Mutating a nanobody against a DUF1398 family protein

The target is a DUF1398 family protein from Actinospica.

Target sequence, possibly one domain of the protein: MTAHELVAAAQQRGFAARPKVEGFPYLAEALRAAGVLRHEFLVPTATSLYTTTAGSAVLPSGRPVVTEPADVPAWNRSALLTAIEADKQGGEFPDFVAACWNAGVTRWIIDTAERTCTYVGGTEDDRYVENYPAVELP

Starting nanobody, numbered sequentially along the chain: QVQLQESGGGLVQAGGSLRLSCVASGRSISDYYMVWFRQAPGKERKFVAAIFFSLTYYAESVKGRFTISRDNAKNTVHLQMNSLKPEDTAVYYCHSETERRWRDYWGKGTQVTVSS

Here is the predicted structure of the unmutated complex.
């Protein structure tokens, strides 16, 4: 099984297992259980890199935010926290990606073992770590 | 507010066909995974098919018989179901989600009943 097939199969299981609300931890656990170690989302291009026990896979994951050369915006933790809260309240994903970019986020990294999502920006000091709960797949 | 409305279910004999539709409002489907699930009485919801950009995914039990498609201009996802079997009997749900944040939107479902 190739890496992108492993990811696709895990996504299908995660989609099937998710409750109607707060389903992200269930998708993340399905990915972990299938052997996905890390998911990195590159904000300007809206692309995903999955690191798995079967190798790595790149998936297109949305419409690019950046289509012309641009500097990374200044890190703005308050704007990032606002974007995260809006997303939790049912905001649209493309708006979340754009808000992250405008807050200075270049990528976020989901570690399935630690159950963290780490937002990073243009410098080493630009970091914010969010945790998500452990769940059991049905 | 995001709303999903399924239609096209009904009673059909084995071997027949149905075409389900899911019309979305409050959200552009072109930016999201759009997913069909089904739930038979007393059972868990099961994945049927998904579409994201040009990528399509199918449960093994429906490959070759079901086709998912979308019409972005009408903000609508379709599920063409051919060669229907009694085990396809279920409520079919349309679902919209992202990889990252998990504010999921579900339709109310449409009943598909396949008689022998």
């Amino acid at each position: 099984m190739t890496a992108h097939e492993l990811v696709a199969a895990a996504q299908q299981r995660g989609f099937a297992a998710r409750p109607k609300v707060e389903g992200f931890p269930y998708l993340a656990e399905a990915l972990r259980a299938a052997g996905v170690l890390r998911h990195e989302f590159l904000v300007p291009t809206a692309t995903s890199l999955y690191t798995t026990t079967a190798g790595s896979a790149v998936l297109p994951s949305g419409r690019p935010v950046v289509t012309e050369p641009a500097d990374v915006p200044a890190w703005n933790r308050s704007a990032l926290l606002t974007a995260i809260e809006a997303d939790k309240q049912g905001g649209e994903f493309p708006d979340f990606v754009a808000a992250c970019w405008n807050a200075g986020v270049t990528r976020w990294i989901i570690d399935t073992a630690e159950r963290t999502c780490t937002y990073v920006g243009g410098t080493e000091d630009d970091r914010y770590v969010e945790n998500y709960p452990a769940v059991e797949l049905p | 507010q995001v709303q999903l409305q399924e239609s096209g279910g009904g009673l059909v004999q084995a071997g027949g066909s149905l075409r389900l539709s899911c019309v979305a409002s409050g959200r552009s489907i072109s930016d999201y995974y759009m997913v069909w699930f089904r739930q038979a009485p007393g059972k868990e919801r099961k994945f049927v098919a998904a579409i994201f950009f040009s990528l399509t995914y199918y449960a093994e039990s429906v490959k070759g018989r079901f086709t998912i498609s979308r019409d972005n201009a009408k903000n609508t996802v379709h599920l063409q179901m051919n060669s229907l079997k009694p085990e396809d009997t279920a409520v079919y749900y349309c679902h919209s989600e992202t990889e990252r944040r998990w504010r999921d939107y579900w339709g109310k479902g449409t009943q598909v009943t396949v008689s022998s």

Every structure and outcome here is a computed prediction, and no binding has been measured.

Q: The first mutant makes Asp31Arg and Arg101Leu in the binder. Asp31 forms a salt bridge with target Arg63 and touches Pro94, while Arg101 grazes target Asp87. How does it compare with the start?

A: It ranks lower, so the start remains the running best. The mutant has no reliable pose to inspect, but Arg31 may repel target Arg63.

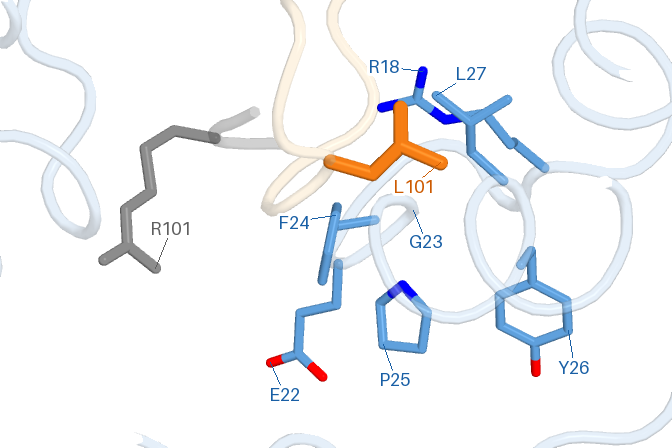
Arg101Leu is overlaid on the earlier pose near target Arg18 and Glu22 through Leu27, with the old side chain gray, the new one orange and the target blue. Here and below, any dashes link polar atoms that lie close in one sampled model; the text follows the consensus of the predictions, so the two can differ.

Q: Binder Leu55 has no stable contact, and Arg101 only grazes target Asp87. What do Leu55Arg and Arg101Gln do together?

A: They are predicted to improve binding greatly, and this becomes the running best. Arg55 lies against target Leu59 and hydrogen-bonds to the Pro60 backbone. Gln101 touches target Phe93 and makes hydrogen bonds with Arg18 and Gly91. Both positions now engage the target, so either could account for the gain.

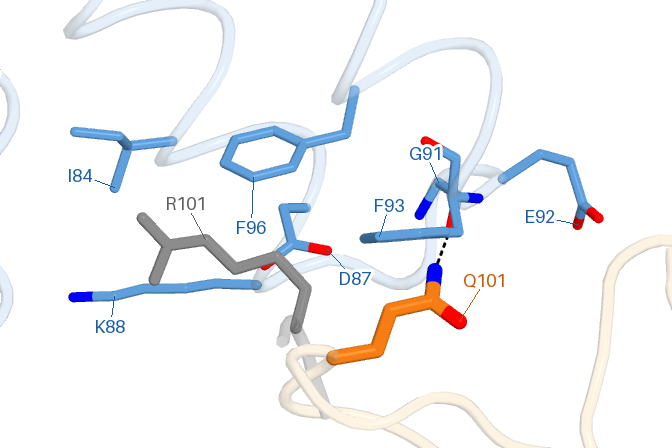
Arg101Gln is shown with target Asp87, Gly91 and Phe93.

Q: Binder Phe52 rests on target Ser61, and Thr98 on target Phe93. How does a mutant with Phe52Ser and Thr98Glu fare?

A: It comes out far behind in the prediction, with no dependable pose, and is dropped. Losing a ring, placing a charge beside target Phe93, or both could be responsible.

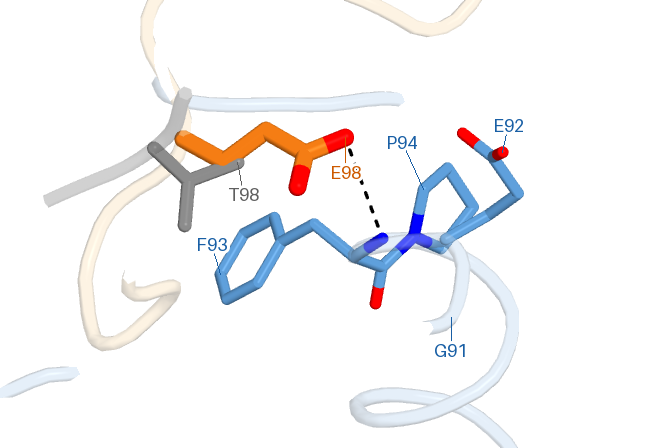
Thr98Glu is shown with target Gly91 through Pro94.

Q: Binder Tyr33 hydrogen-bonds to target Gln11 and touches Phe15. Binder Trp102 makes backbone hydrogen bonds and nestles among target Glu22, Phe24, Pro25, Lys88 and Tyr132. What follows from Tyr33His with Trp102Ala?

A: The pair is expected to hurt and is not kept. His33 still meets target Phe15, but Ala102 holds no lasting contact. The missing indole is a plausible cause, though the mutations are not separated.

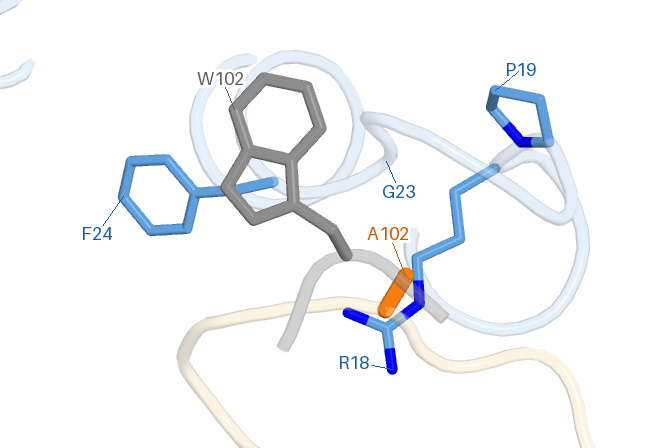
Trp102Ala is shown near target Arg18, Pro19, Gly23 and Phe24, with the old binder overlaid on the new pose.

Q: Binder Arg55 contacts target Leu59 and the Pro60 backbone. What does Arg55Val do?

A: This mutant is predicted to bind more weakly, so arginine stays. Val55 loses both contacts, probably because it is short and has no side-chain hydrogen-bond donor. This suggests that Arg55 supplies at least part of the earlier gain.

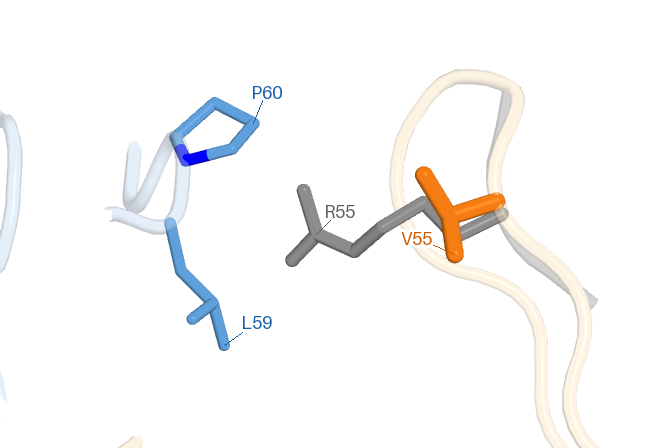
Arg55Val is shown with target Leu59 and Pro60.

Q: Binder Glu97 lies against target Phe15 and Arg18, forming a salt bridge with the latter. How does Glu97Leu rank?

A: It ranks higher and becomes the running best. Leu97 touches both residues without the salt bridge, and binder Phe47 and Ala50 now reach target Phe15. A nonpolar cluster around that ring seems to be worth more than the charge pair.

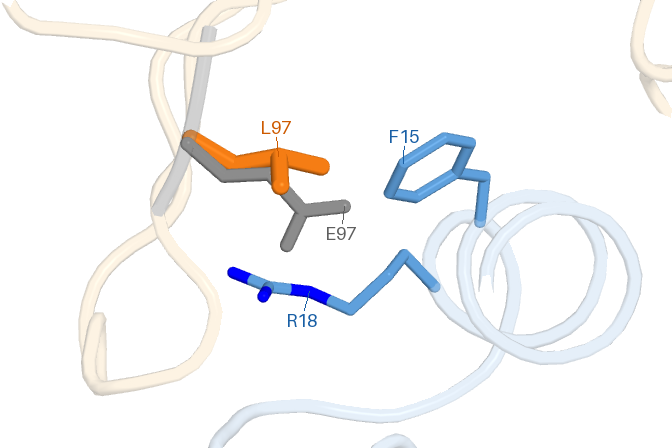
Glu97Leu is shown with target Phe15 and Arg18.

Q: Binder Tyr33 still hydrogen-bonds to target Gln11 and leans on Phe15. What is the effect of Tyr33Phe?

A: The mutation is expected to help and is carried forward. Phe33 packs against both target residues, and binder Tyr57 gains packing with target Gln11. The hydroxyl may cost more to bury than its hydrogen bond repays.

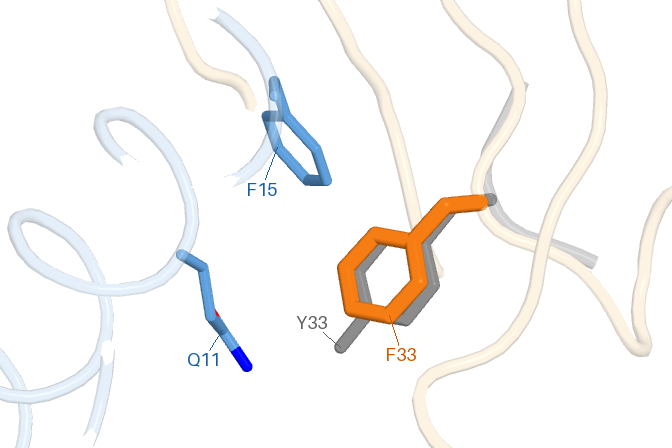
Tyr33Phe is shown with target Gln11 and Phe15.

Q: Binder Gly26 brushes target Glu92, while Arg55 engages target Leu59 and Pro60. What happens with Gly26Asn and Arg55Lys?

A: The mutant ranks far lower and is discarded. Its placement is too uncertain to show why. Lysine keeps the charge but may not reproduce arginine's hydrogen bonding, and Asn26 could also contribute.

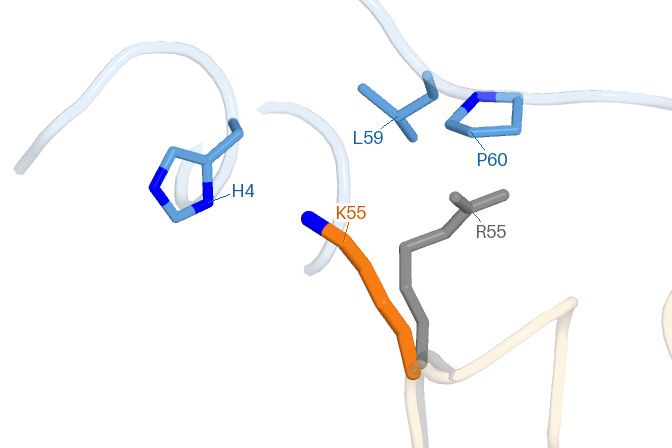
Arg55Lys is overlaid on the earlier pose beside target His4, Leu59 and Pro60.

Q: Binder Phe53 lies along target Pro60, Ser61 and Gly62. How does Phe53Tyr fare?

A: It is predicted to impair binding severely, so Phe53 stays. Tyr53 gains hydrogen bonds to the target backbone at Gly62 and Arg63 but leaves Pro60, and binder Tyr57 loses packing with target Gln11 and Gln12. Accommodating the hydroxyl may shift the binder at the expense of other contacts.

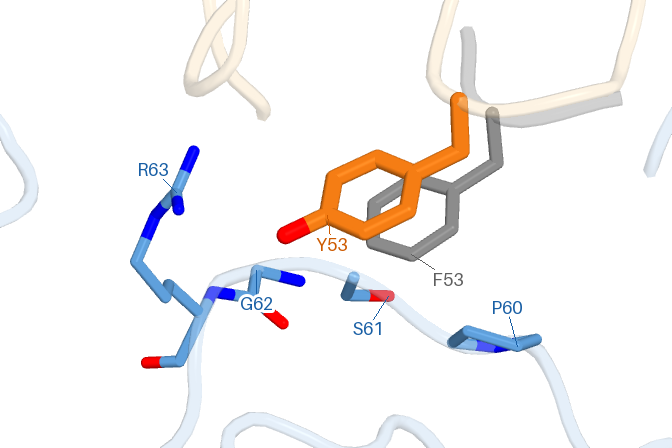
Phe53Tyr is shown with target Pro60 through Arg63.

Q: Binder Tyr32 hydrogen-bonds to target Glu92 and the Phe93 backbone, and covers Phe93 and Pro94. What does Tyr32Arg bring?

A: The prediction puts it far behind the running best. Arg32 forms a salt bridge with target Glu92 but loses the other contacts, and binder Arg27 gives up its own bridge to that glutamate. The new charge pair apparently cannot replace the ring's fit.

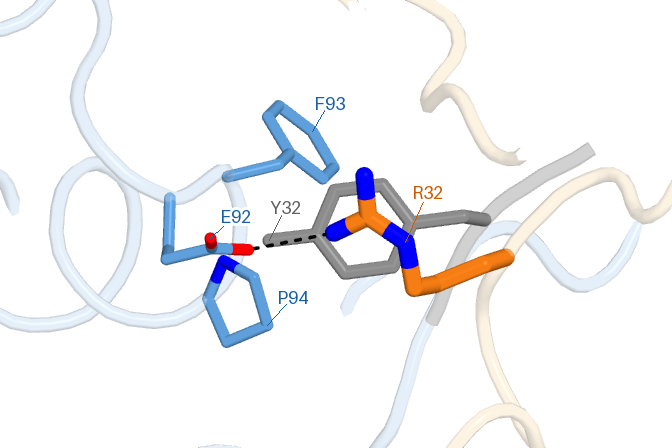
Tyr32Arg is shown with target Glu92, Phe93 and Pro94.

Q: Binder Phe53 covers target Pro60 through Gly62. Binder Glu99 hydrogen-bonds to target Gln11 and Tyr50 and touches Leu27 and His39. Where does Phe53Ile with Glu99Pro rank?

A: It ranks far lower, and neither mutation is kept. No trustworthy pose emerges. Proline cannot make glutamate's hydrogen bonds and may distort the CDR3 loop, while isoleucine lacks the flat face of Phe53.

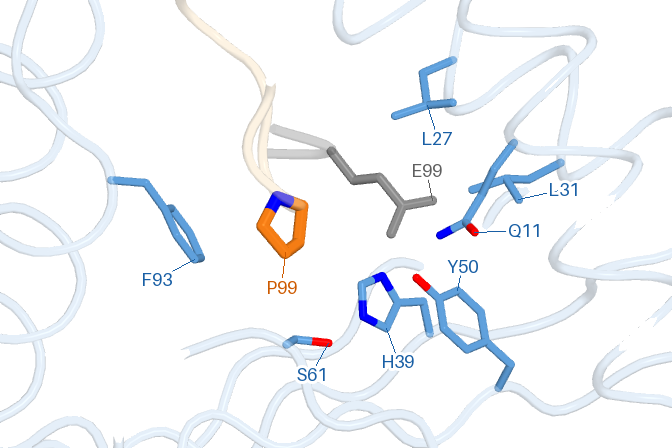
Glu99Pro is shown with target Gln11, Leu27, His39 and Tyr50.

Q: Binder Asp31 pairs with target Arg63 and touches Pro94. Binder Tyr57 spans target Ala8, Gln11, Gln12 and Phe15, hydrogen-bonding to Gln11. What do Asp31Gly and Tyr57Leu do?

A: They are expected to hurt badly and are set aside. Gly31 only skims target Phe93, and Leu57 hardly reaches target Ala8, Gln11 and Gln12. The lost salt bridge and the lost aromatic packing could each matter.

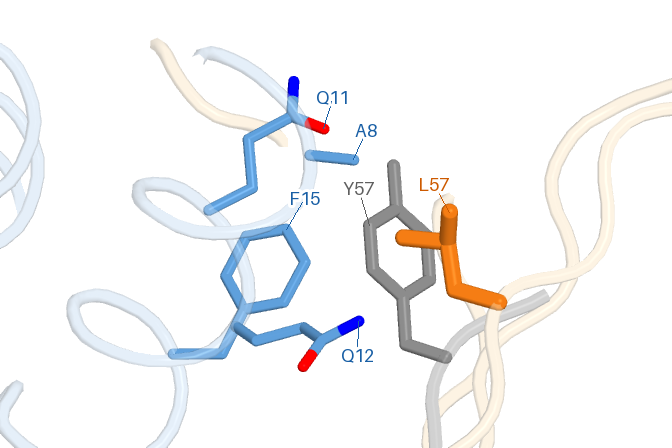
Tyr57Leu is shown with target Ala8, Gln11, Gln12 and Phe15.

Q: Binder Phe53 sits on target Pro60 through Gly62, and His95 against target Arg18. What about Phe53Thr with His95Tyr?

A: Much weaker binding is predicted, with no clear pose, and the running best stands. The result fits a need for phenylalanine at position 53, although the larger Tyr95 might also crowd the interface.

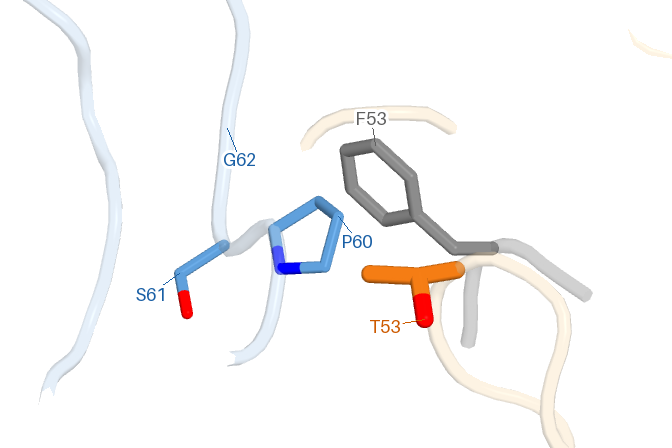
Phe53Thr is overlaid on the earlier pose beside target Pro60, Ser61 and Gly62.

Q: Binder Arg100 forms salt bridges with target Asp87 and Glu130, hydrogen-bonds to Tyr119, and touches Phe24, Phe93, Phe96 and Trp108. How does Arg100Phe compare?

A: It comes out about level in the prediction, and Arg100 is retained. Phe100 settles among target His39, Phe41, Phe93, Trp108 and Ile110. In this aromatic pocket, nonpolar packing seems to offset the lost polar bonds.

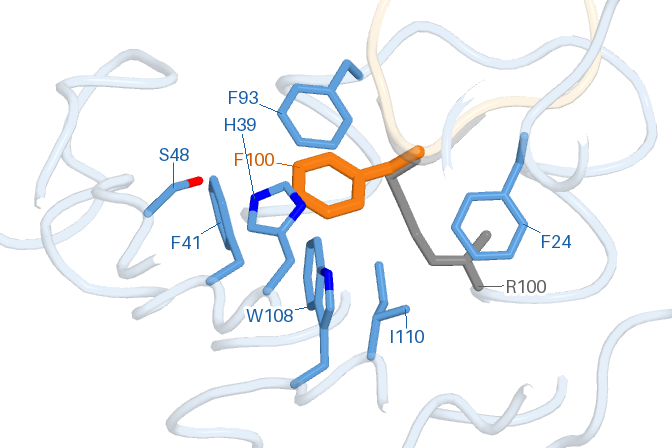
Arg100Phe is shown with target His39, Phe41, Phe93, Trp108 and Ile110.

Q: Binder Ser28 just reaches target Arg63, and Tyr58 hydrogen-bonds through its backbone to target Gln12. What comes of Ser28Ile and Tyr58Leu?

A: The mutant ranks about the same and is not adopted. Ile28 rests against target Arg63, and Leu58 keeps the backbone bond, which presumably depends little on the side chain.

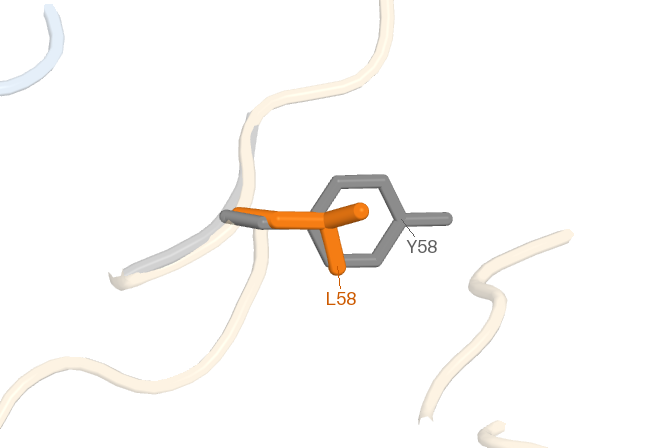
Tyr58Leu is shown with no target residue near enough to draw.

Q: Binder Gln101 hydrogen-bonds with target Phe24, Asp87 and Gly91 and touches Phe93. Binder Asp104 forms a salt bridge with target Arg18 and a backbone hydrogen bond to Glu22, whose negative charge lies close by. How do Gln101Arg and Asp104Gly fare?

A: Together they come out ahead in the prediction, giving a new running best. The restored Arg101 keeps the backbone bond to target Phe24, forms a salt bridge with Asp87 and bonds to the Asp87 and Lys88 backbones. Gly104 scarcely meets target Arg18, which now hydrogen-bonds to binder His95. The gain may reflect the new charge pair, less repulsion from target Glu22, or both.

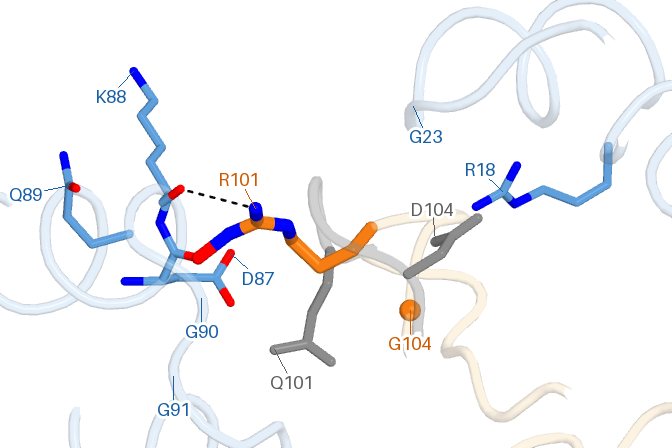
Gln101Arg and Asp104Gly are shown with target Arg18, Gly23 and Asp87 through Gly91.

Q: Binder Gly26 brushes target Glu92. Binder Tyr57 touches target Ala8, Gln11 and Phe15 and hydrogen-bonds to Gln11. What is the effect of Gly26Tyr with Tyr57Phe?

A: The pair is predicted to impair binding and is dropped. Phe57 keeps the packing without the hydrogen bond, Tyr26 finds no stable partner, and binder Arg27 and Tyr32 lose contacts with target Glu92 and Phe93, respectively. Either the missing hydroxyl or a disturbed CDR1 loop could explain it.

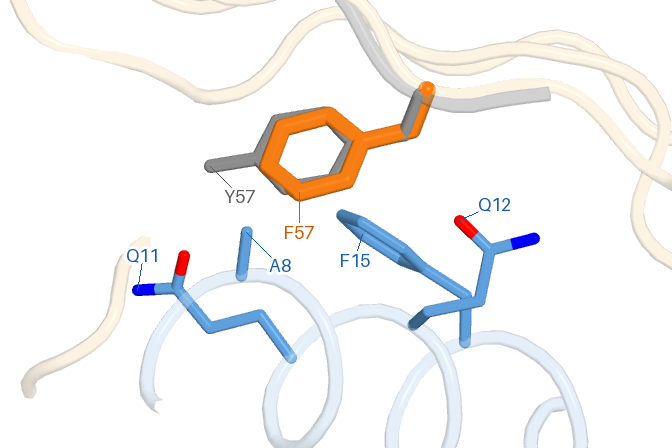
Tyr57Phe is shown with target Ala8, Gln11, Gln12 and Phe15.

Q: With binder Gly26 still brushing target Glu92, what does Gly26Ser do?

A: The ranking is essentially unchanged, and glycine stays. Ser26 makes the same glancing contact, suggesting room for a small side chain but little to gain from it.

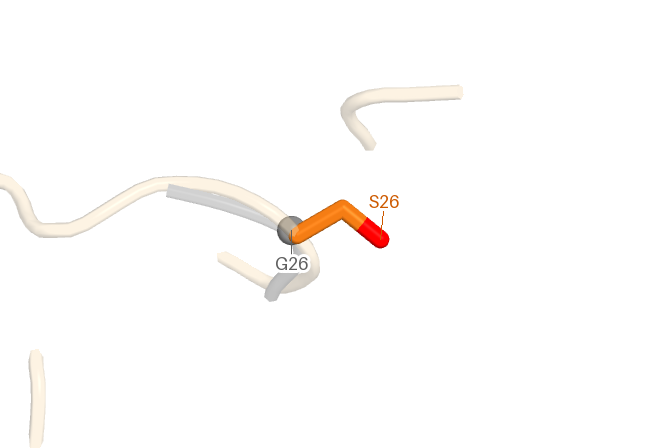
Gly26Ser is shown with no target residue near enough to draw.

The overall best design carries Tyr33Phe, Leu55Arg, Glu97Leu and Asp104Gly, with position 101 back at its original arginine. It ranks far higher than the start, and its interface is predicted with confidence.

Final sequence: QVQLQESGGGLVQAGGSLRLSCVASGRSISDYFMVWFRQAPGKERKFVAAIFFSRTYYAESVKGRFTISRDNAKNTVHLQMNSLKPEDTAVYYCHSLTERRWRGYWGKGTQVTVSS

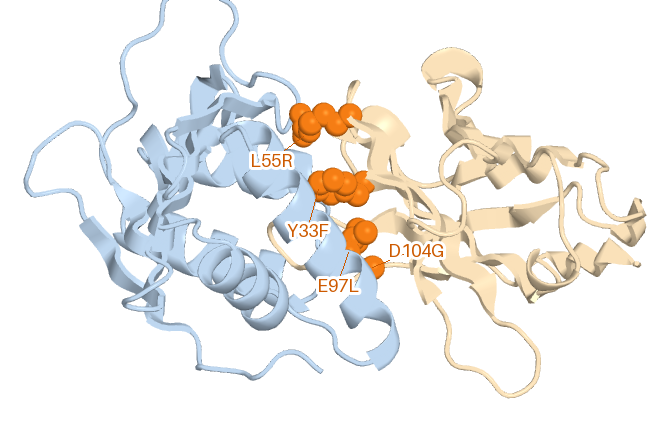
The final complex is shown with the target pale blue, the binder pale orange and the side chains that differ from the start as orange spheres.

Against this target, the predictions favor a largely nonpolar surface around target Phe15, formed by binder Phe33, Val35, Phe47, Ala50 and Tyr57. Leucine is preferred to glutamate at binder position 97, although it is not among the final design's main contacts. Along target Leu59 through Gly62, single mutations support binder Arg55 for its reach and hydrogen bonding, and Phe53 for its unsubstituted ring. They also support binder Tyr32 against target Glu92 and Phe93.

Binder position 100 accepts either arginine or phenylalanine in the pocket by target Phe93. Paired mutations give less certain support for binder Asp31 opposite target Arg63, Glu99 bonding to target Gln11 and Tyr50, Arg101 opposite target Asp87, and a large ring at binder position 102 with glycine at 104.

The predictions disfavor shrinking the binder's contacting aromatic residues, adding a hydroxyl at position 33 or 53, and trading good packing for an extra salt bridge or hydrogen bond.